The surface that this antibody Fv covered on its target, an addiction module antidote protein, was formed by the two ends of the target chain. The N-terminus and its adjoining helix offered mostly charged side chains, while a helix near the C-terminus displayed leucine and tyrosine side chains flanked by glutamates.

The target sequence was: MNKFKELLQEKGYTAYRLNKEHGIPTNTVNDLCNGKTAFSKIRVETALKLSQSLGMTIEEIYLYLYE

The starting antibody was: VH: QVQLVQSGAEVKKPGSSVKVSCKASGGTLKDQIISWVRQAPGQGLEWMGWILQLIGLKNYAQKFQGRVIITADESSNTAYMELNSLKSEDTAVYYCAKRFREESSNSGGGTSQIKEIWGQGTMVTVSS VL: DIVLTQTPLSLPVSLGDQASISCRSSQSVLNGNGFVKLHWYLQKPGQSPKLLIYKASNRASGVPDRFSGSGSGTDFTLKISRVEAEDLGVYFCSQSDVNLTYTFGAGTKLELK

Folding the sequences together gives this model.
Amino acid sequence: MNKFKELLQEKGYTAYRLNKEHGIPTNTVNDLCNGKTAFSKIRVETALKLSQSLGMTIEEIYLYLYE
Amino acid sequence: QVQLVQSGAEVKKPGSSVKVSCKASGGTLKDQIISWVRQAPGQGLEWMGWILQLIGLKNYAQKFQGRVIITADESSNTAYMELNSLKSEDTAVYYCAKRFREESSNSGGGTSQIKEIWGQGTMVTVSS
Amino acid sequence: DIVLTQTPLSLPVSLGDQASISCRSSQSVLNGNGFVKLHWYLQKPGQSPKLLIYKASNRASGVPDRFSGSGSGTDFTLKISRVEAEDLGVYFCSQSDVNLTYTFGAGTKLELK
């Protein structure tokens, strides 16, 4: 299981919930969860929305994913 | 197989510096967190810091702030730990380490477990 | 800073015994994101440390199921159901925070009586 998908599961999020509650594109979330897109390659705007949604700084997200 | 191979033992005088290398084989270091830990003879483990070169992040233990420099070189696939202003209490084995995920051999689907890879250690002796 | 206190510091056993090692933290090891970041390592003589348990209760890859971890908050336990000769060595607990700042306990030496 991909680390980003694991993070979402631990936080109780799905691609659907992130889109509906925080306006994050579902394709972007799905691509992160299946490894098609690296977190380092997403738009800064999307990274900031994920930061707010997950209650983690962008650095904390990076450390979780690369741990 | 991913391996971390460290540079050889060193003997240093007080006040000098040491730079220990940690070369990865079987994978790249750029997108991995490489941690440094030391162990004085007969003592416990002491975390020193880490680097994630992909985005230029580093963190150092407060005890070593101002004396330790952790770097990585993508072209040589090698991480480095430099410790300055050496004292006799810096005599220790210095390790580099990283984690990765490994598929479970007892599972046919999507499960994985964490494994940590440690270098063999580098003995640094500081004596006059 | 979080202090990890291991007890006992030395644990004499016979092969086949059950062994139990305690790690107590000076503060809760839940980080601000709610993740438990307590880990257990074994260091055999002349070897690098080996990760046994991560996040309190998860066995690392290749670790036998005779090793188990439990606990929460400030109190954590590593158990070995049947000690084998290859299990002898020094056990360290460790904690990490969201910034991957690590501290280690002083170690528990598991040794033959």
């Amino acid at each position: 299981m991909n680390k980003f998908k694991e993070l979402l599961q631990e936080k109780g999020y799905t691609a659907y919930r992130l889109n509906k509650e925080h306006g994050i594109p579902t394709n972007t979330v799905n691509d992160l969860c299946n490894g098609k897109t690296a977190f380092s390659k997403i738009r800064v705007e999307t990274a900031l929305k994920l930061s707010q949604s997950l209650g983690m700084t962008i650095e904390e997200i990076y450390l979780y994913l690369y741990e | 197989q991913v391996q971390l191979v460290q540079s050889g033992a060193e003997v240093k005088k007080p006040g000098s510096s040491v730079k220990v290398s940690c070369k990865a084989s079987g994978g790249t270091l750029k997108d991995q967190i490489i941690s440094w830990v030391r162990q004085a003879p007969g003592q416990g483990l002491e975390w020193m810091g880490w680097i994630l070169q992909l985005i230029g992040l580093k963190n150092y233990a407060q005890k070593f702030q101002g004396r330790v420099i952790i770097t990585a070189d993508e072209s040589s696939n090698t991480a480095y730990m430099e410790l300055n202003s050496l004292k006799s209490e810096d005599t220790a084995v210095y390790y580099c380490a990283k984690r990765f995920r490994e598929e479970s051999s007892n599972s046919g689907g999507g499960t994985s477990q964490i494994k940590e890879i440690w270098g063999q250690g580098t003995m640094v002796t500081v004596s006059s | 800073d979080i202090v990890l206190t291991q007890t006992p510091l030395s644990l004499p056993v016979s092969l086949g015994d059950q062994a139990s090692i305690s790690c107590r933290s000076s503060q809760s090891v839940l980080n601000g994101n709610g993740f438990v970041k307590l880990h257990w390592y074994l260091q055999k003589p002349g070897q690098s440390p080996k990760l046994l348990i991560y996040k309190a209760s998860n066995r690392a890859s290749g670790v036998p199921d005779r090793f188990s971890g439990s606990g929460s908050g400030t109190d954590f336990t590593l158990k070995i159901s049947r000690v084998e000769a290859e299990d002898l060595g020094v056990y360290f607990c460790s904690q990490s925070d969201v910034n991957l700042t690590y501290t280690f306990g002083a170690g528990t030496k598991l040794e033959l009586k």

All structures and outcomes here came from computation, and none was checked by experiment. Binder residues are marked heavy or light and numbered sequentially along each chain, without an antibody numbering scheme.

At the start, heavy D31, I33, L52 and L54 gathered around target Y66, while heavy I33, heavy W50 and light L100 lay against target L63. Heavy R99 and light K37 formed salt bridges with target E67. On the N-terminal helix, light K55 paired with target E6 and E10, and light F35 rested on target L7, E10 and K11. Each variant was made from the best design so far, called the parent, and compared with it.

## Light L100W

Light L100W, in CDR-L3, reduced predicted binding. The leucine had touched both target L63 and E67, whereas with tryptophan the antibody could not be placed on the target with confidence. The broad, rigid indole may have fitted poorly where a branched aliphatic side chain had sat, although there was no reliable structure to confirm this. The leucine stayed.

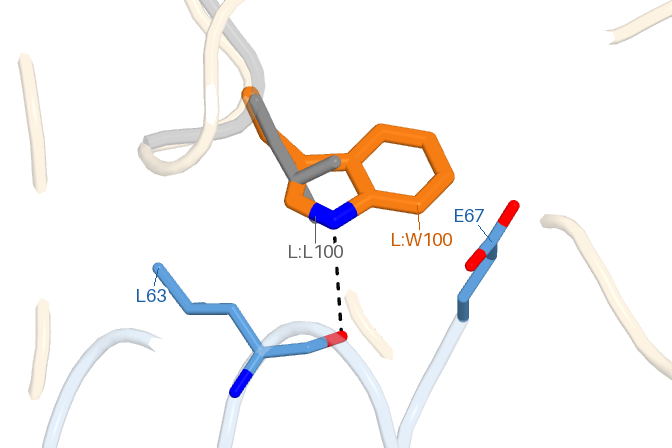
Light L100W beside target L63 and E67, with the old side chain gray, the new one orange and target residues blue. The close-ups each come from a single predicted structure, whose polar contacts are dashed; a bond that most other predictions lack is treated as absent in the text.

## Heavy L54K

With heavy L54K in CDR-H2, predicted binding was essentially unchanged. The leucine had leaned on target Y66, and the lysine hydrogen-bonded to it instead. Heavy L52 also reached target Y62, but heavy D31 lost target Y66, and both heavy I33 and light L100 lost target L63. The new contacts may simply have offset the lost packing, and the substitution was not kept.

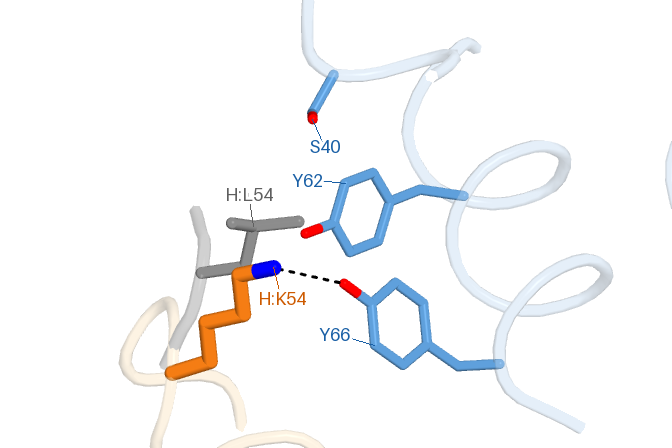
Heavy L54K with target S40, Y62 and Y66.

## Heavy R99Y

The CDR-H3 substitution heavy R99Y gave a poorer predicted binder. Arginine had lain along target E67 and formed a salt bridge with it, while the tyrosine variant had no dependable binding geometry. A neutral ring cannot replace that charge pairing, which was a plausible cause of the loss. The starting design remained the parent.

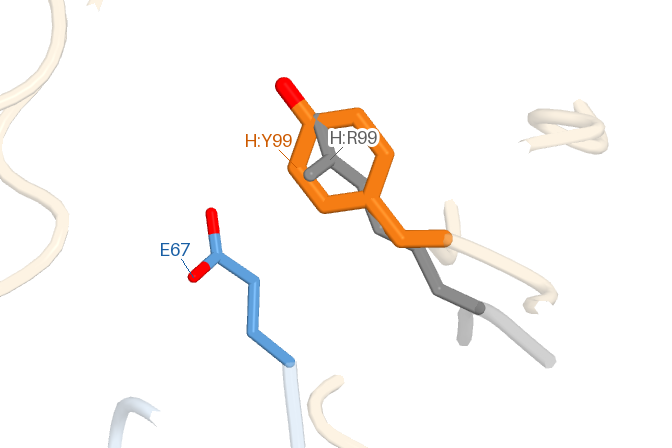
Heavy R99Y next to target E67.

## Light N99M

Predicted binding improved with light N99M in CDR-L3. The asparagine had only grazed target E60 and L63, but methionine settled against L63. Heavy I33 also gained contact with target E67, while light K55 lost both its salt bridge to target E6 and its proximity to the like-charged target K3. A flexible, nonpolar side chain probably suited the target leucine better than a short polar amide had. This variant became the parent.

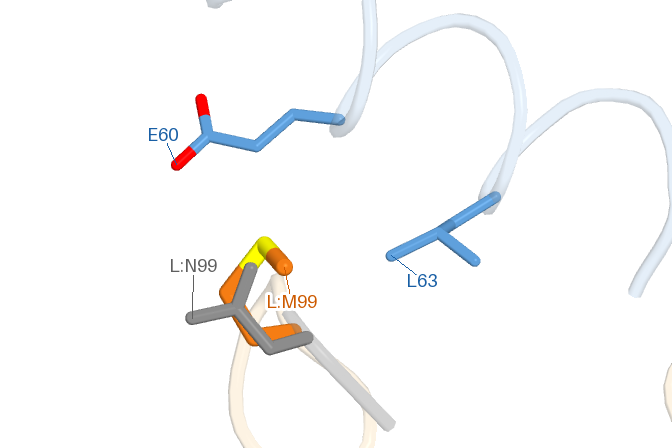
Light N99M with target E60 and L63.

## Heavy D31E, L57S and S112R with light A56L

Together, heavy D31E, L57S and S112R and light A56L were expected to enhance affinity greatly. In CDR-H2, heavy L57 had rested on target E59 and L63. Serine gave up L63 but stayed against E59 and added a hydrogen bond, a hydroxyl being a natural partner for a carboxylate.

The other positions showed less. Heavy E31 in CDR-H1 met target Y66 as the aspartate had, heavy R112 in CDR-H3 brushed target M1 as lightly as the serine had, and light position 56 in CDR-L2 had no consistent contact before or after. Light K55 regained its salt bridge to target E6, along with its closeness to target K3. The serine's hydrogen bond was an attractive explanation, but no substitution was tested alone, so the credit belonged to the group. All four were carried forward.

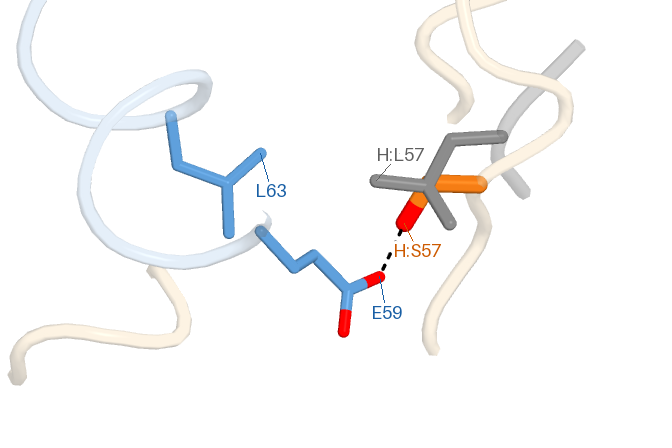
Heavy L57S with target E59 and L63.

## Light L100F

Light L100F made a far poorer predicted binder. Phenylalanine still contacted target L63 and E67, as leucine had, and the only loss was the contact between heavy I33 and target E67. That small change did not readily explain so large a drop. Taken with the tryptophan result, it suggested that this position accommodated aromatic rings badly, and the parent kept its leucine.

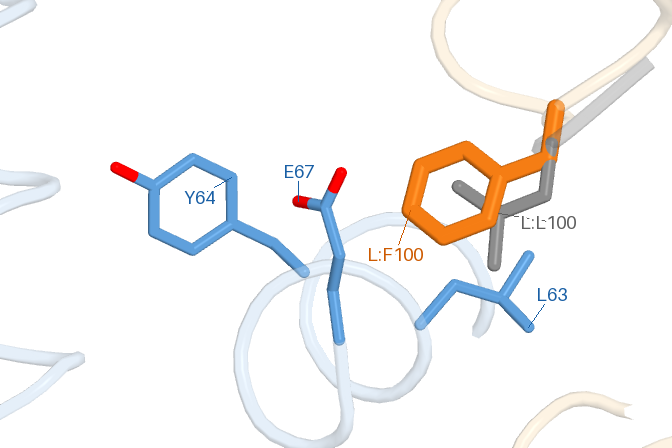
Light L100F among target L63, Y64 and E67.

## Heavy S57G with light N33D, F35A and L100R

Combining heavy S57G with light N33D, F35A and L100R sharply reduced predicted binding. No trustworthy complex emerged, so only the parent's contacts offered clues. Glycine removed the hydroxyl that had bonded to target E59. In CDR-L1, alanine removed the ring that had covered target E10, and aspartate put a negative charge near that same glutamate. Arginine brought a charge to where light L100 had met target L63. Any of these could have contributed, and none was kept.

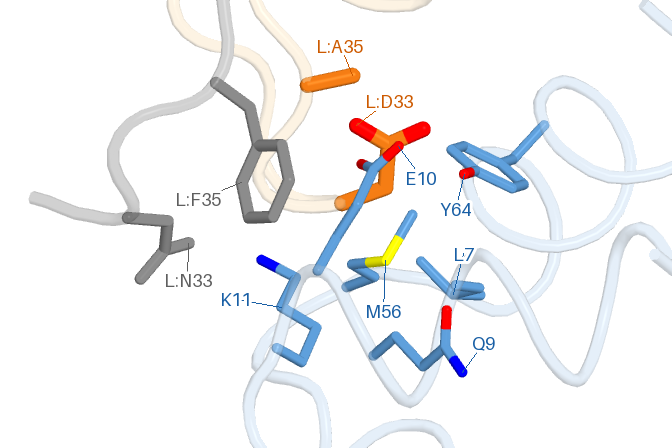
Light N33D and F35A, laid onto the parent's pose, near target L7, E10 and K11.

## Heavy I33A with light N33V, S96F and Y102W

A variant carrying heavy I33A and light N33V, S96F and Y102W was a much poorer predicted binder. Its position on the target was uncertain. In the parent, heavy I33 in CDR-H1 had spanned target L63, Y66 and E67, a reach that alanine was unlikely to match. Light N33 had only skimmed target E10 and K11, and light S96 and Y102 had been at the fringe of target E67. Lost heavy-chain packing and added bulk in CDR-L3 were both possible causes. The parent stood.

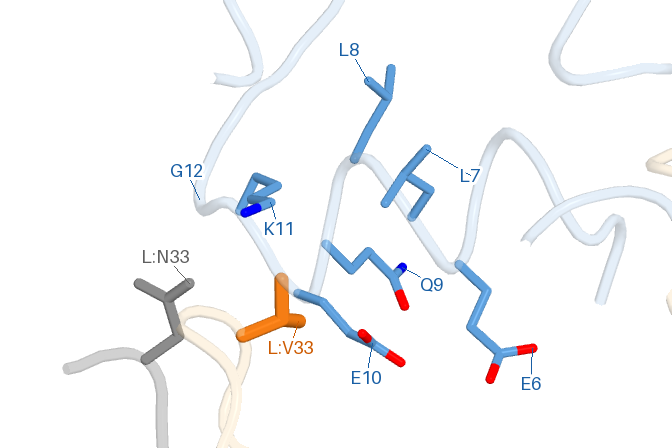
Light N33V, superimposed on the parent's pose, alongside target residues E6 through G12.

## Heavy R112V

Heavy R112V left predicted binding about the same. Valine made fuller contact with target M1 than arginine had, and light N33 came to rest on target K11. These additions at the edge of the site apparently counted for little, so arginine was retained.

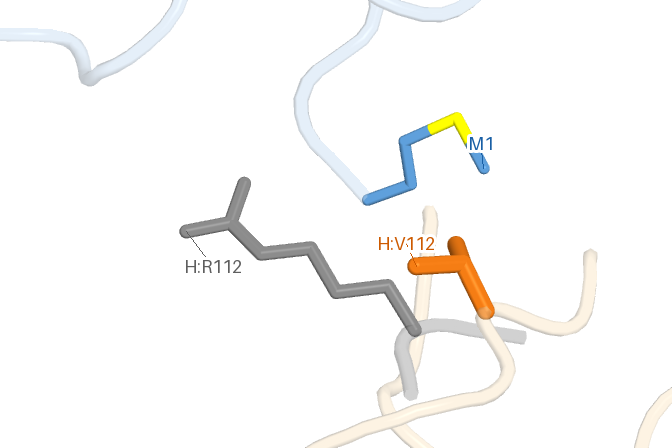
Heavy R112V beside target M1.

## Heavy L52F

A better predicted binder came from heavy L52F in CDR-H2. Leucine had touched only target Y66, whereas phenylalanine lay against both Y62 and Y66. The larger, flat side chain probably helped by bridging the two tyrosines and covering more of their surface. An aromatic ring thus seemed to suit this patch, although the same exchange had fared badly at light position 100. This variant became the parent.

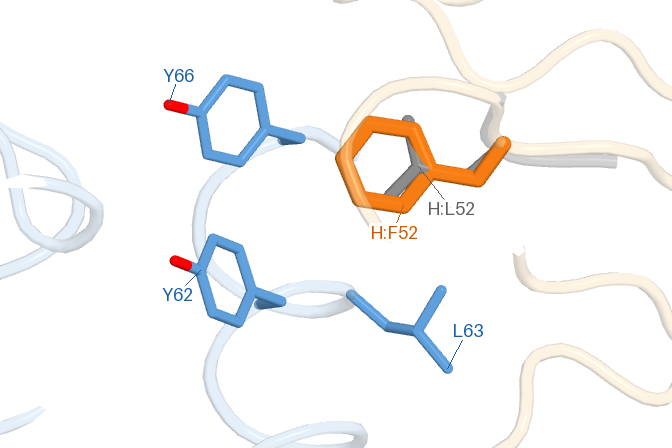
Heavy L52F with target Y62, L63 and Y66.

## Heavy R112Y

Predicted binding hardly moved with heavy R112Y. In the current parent, the arginine had lain against target M1 and N2, and tyrosine exchanged those contacts for a hydrogen bond to target E6. Since arginine, valine and tyrosine performed alike, the position appeared tolerant of quite different chemistry. The substitution was not adopted.

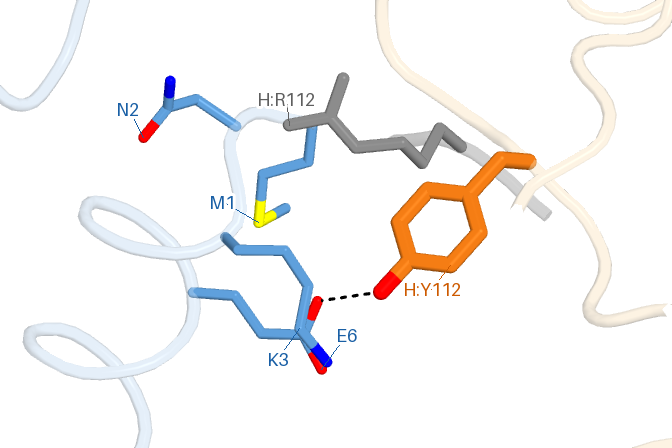
Heavy R112Y with target M1, N2, K3 and E6.

## Heavy T111Q

Heavy T111Q, in CDR-H3, was expected to leave affinity much as it was. Threonine had made no lasting contact with the target, and the longer glutamine only just reached target M1. Such a glancing touch presumably buried too little surface to matter, and the parent was retained.

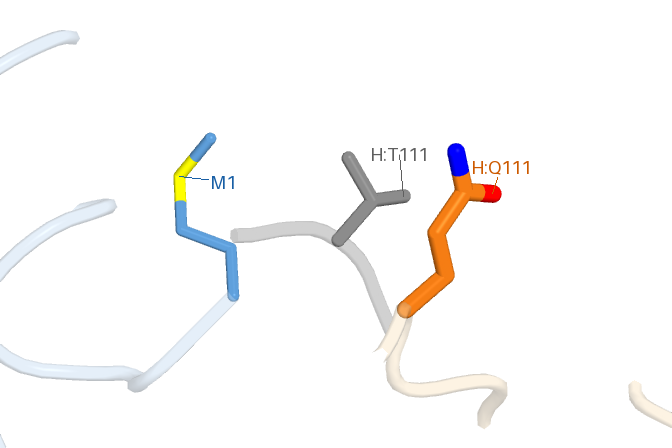
Heavy T111Q near target M1.

## Heavy S57N, R101K and T111V with light Y102N

Predicted binding was greatly reduced by heavy S57N, R101K and T111V together with light Y102N. The variant had no reliable placement on the target. In the parent, heavy S57 had hydrogen-bonded to target E59, while heavy R101 in CDR-H3 had bonded to the backbone of target M1 and lain against target K3 despite their like charges. Asparagine and lysine can also donate hydrogen bonds, but their different geometry may not have served. Heavy T111 and light Y102 had lacked stable target contacts, although the tyrosine could have supported neighbouring loops. The causes could not be separated, and the set was dropped.

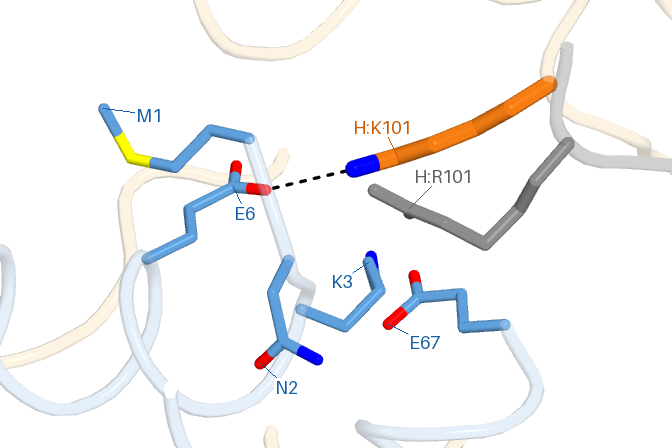
Heavy R101K with target M1, N2, K3, E6 and E67.

## Heavy L54F, G109E and T111I with light M99L

Heavy L54F, G109E and T111I combined with light M99L gave a comparable predicted binder. Heavy F54 kept the leucine's contact with target Y66 and extended to target S40 and Y62. Heavy E109 lost the glycine's faint contact with target M1, and heavy position 111 stayed clear of the target. Light L99 sat against target E60, whereas methionine had met L63. A gain at the tyrosines may have balanced a loss at the leucine, or each change may have mattered little. None was carried forward.

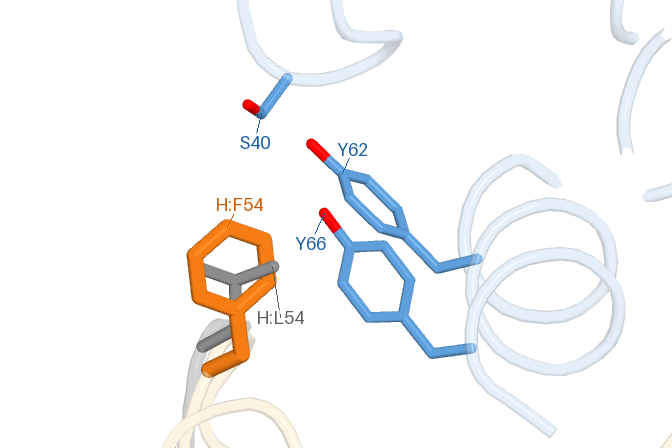
Heavy L54F with target S40, Y62 and Y66.

## Heavy I33V, I55Y, T111N and I114D

The heavy-chain substitutions I33V, I55Y, T111N and I114D were expected to reduce affinity substantially. No convincing bound arrangement was found. Heavy I33 had contacted target L63, Y66 and E67, and heavy I55 in CDR-H2 had rested on target Y62, while heavy T111 and I114 had held no steady contact. The two contact positions were the more obvious suspects, although a new charge in CDR-H3 might also have disturbed that loop. The parent was kept.

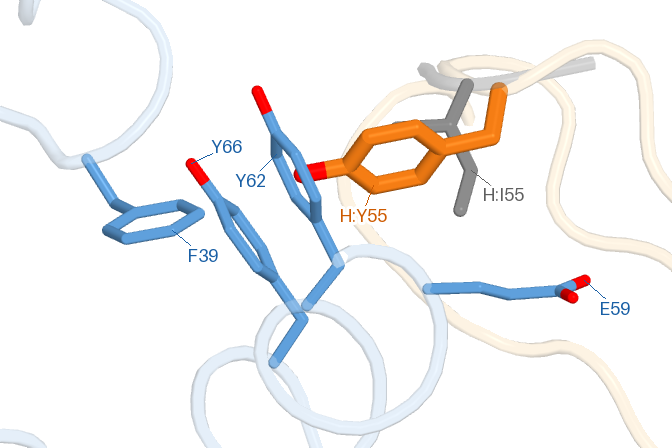
Heavy I55Y, laid onto the parent's pose, with target F39, E59, Y62 and Y66.

## Heavy I33V

On its own, heavy I33V produced a far poorer predicted binder. Where isoleucine had engaged target L63, Y66 and E67, valine kept only a marginal contact with L63. Valine is just one carbon smaller, so the isoleucine's extra reach seemed essential to this packing. The substitution could have sufficed to explain the preceding variant's loss, though that did not clear its companions. Isoleucine stayed.

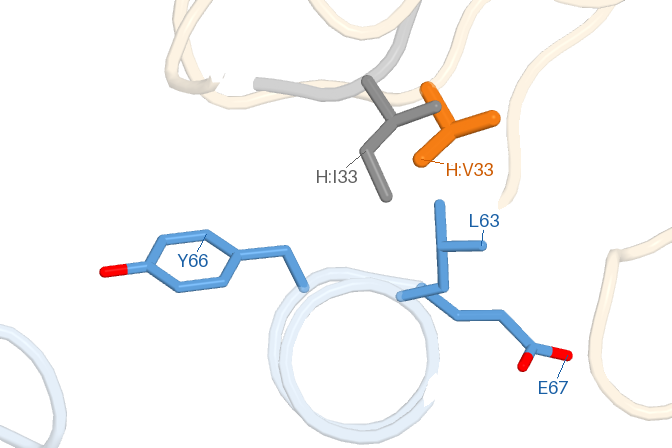
Heavy I33V with target L63, Y66 and E67.

## The resulting design and the target's preferences

The best design was the parent established by heavy L52F, a far better predicted binder than the start, with a confidently modelled interface. It carried heavy D31E, L52F, L57S and S112R, and light A56L and N99M.

Its sequence was: VH: QVQLVQSGAEVKKPGSSVKVSCKASGGTLKEQIISWVRQAPGQGLEWMGWIFQLIGSKNYAQKFQGRVIITADESSNTAYMELNSLKSEDTAVYYCAKRFREESSNSGGGTRQIKEIWGQGTMVTVSS VL: DIVLTQTPLSLPVSLGDQASISCRSSQSVLNGNGFVKLHWYLQKPGQSPKLLIYKLSNRASGVPDRFSGSGSGTDFTLKISRVEAEDLGVYFCSQSDVMLTYTFGAGTKLELK

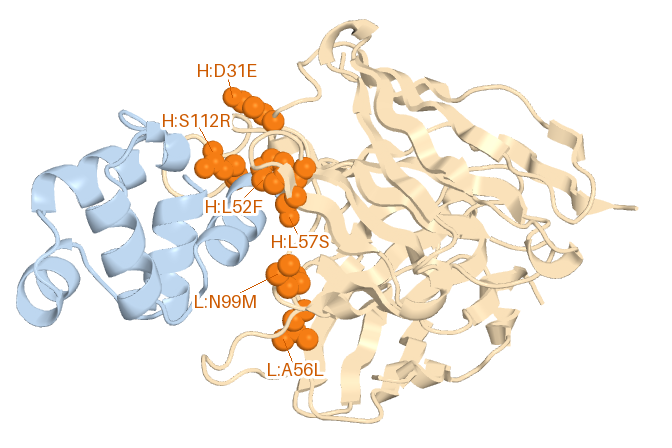
The whole final complex, with the target pale blue, the binder pale orange and side chains that differ from the start as orange spheres.

The predictions favored closely fitted nonpolar packing around target Y62, L63 and Y66. That meant isoleucine at heavy 33, phenylalanine across the tyrosines at heavy 52, and methionine at light 99 and leucine at light 100 against target L63. Heavy W50, L54 and I55 completed the patch, with heavy 54 tolerating other side chains.

Around this core, the favored design met the target's glutamates with polar or positive partners: heavy R99 at target E67, light K55 at target E6 and E10, and heavy S57 at target E59, although the serine's benefit was seen only within a group. Heavy R101 and light F35 covered the N-terminal region, where further changes at heavy 111 and 112 offered little. The predictions argued against shortening heavy I33, placing an aromatic ring at light 100, or trading the charge of heavy R99 for tyrosine.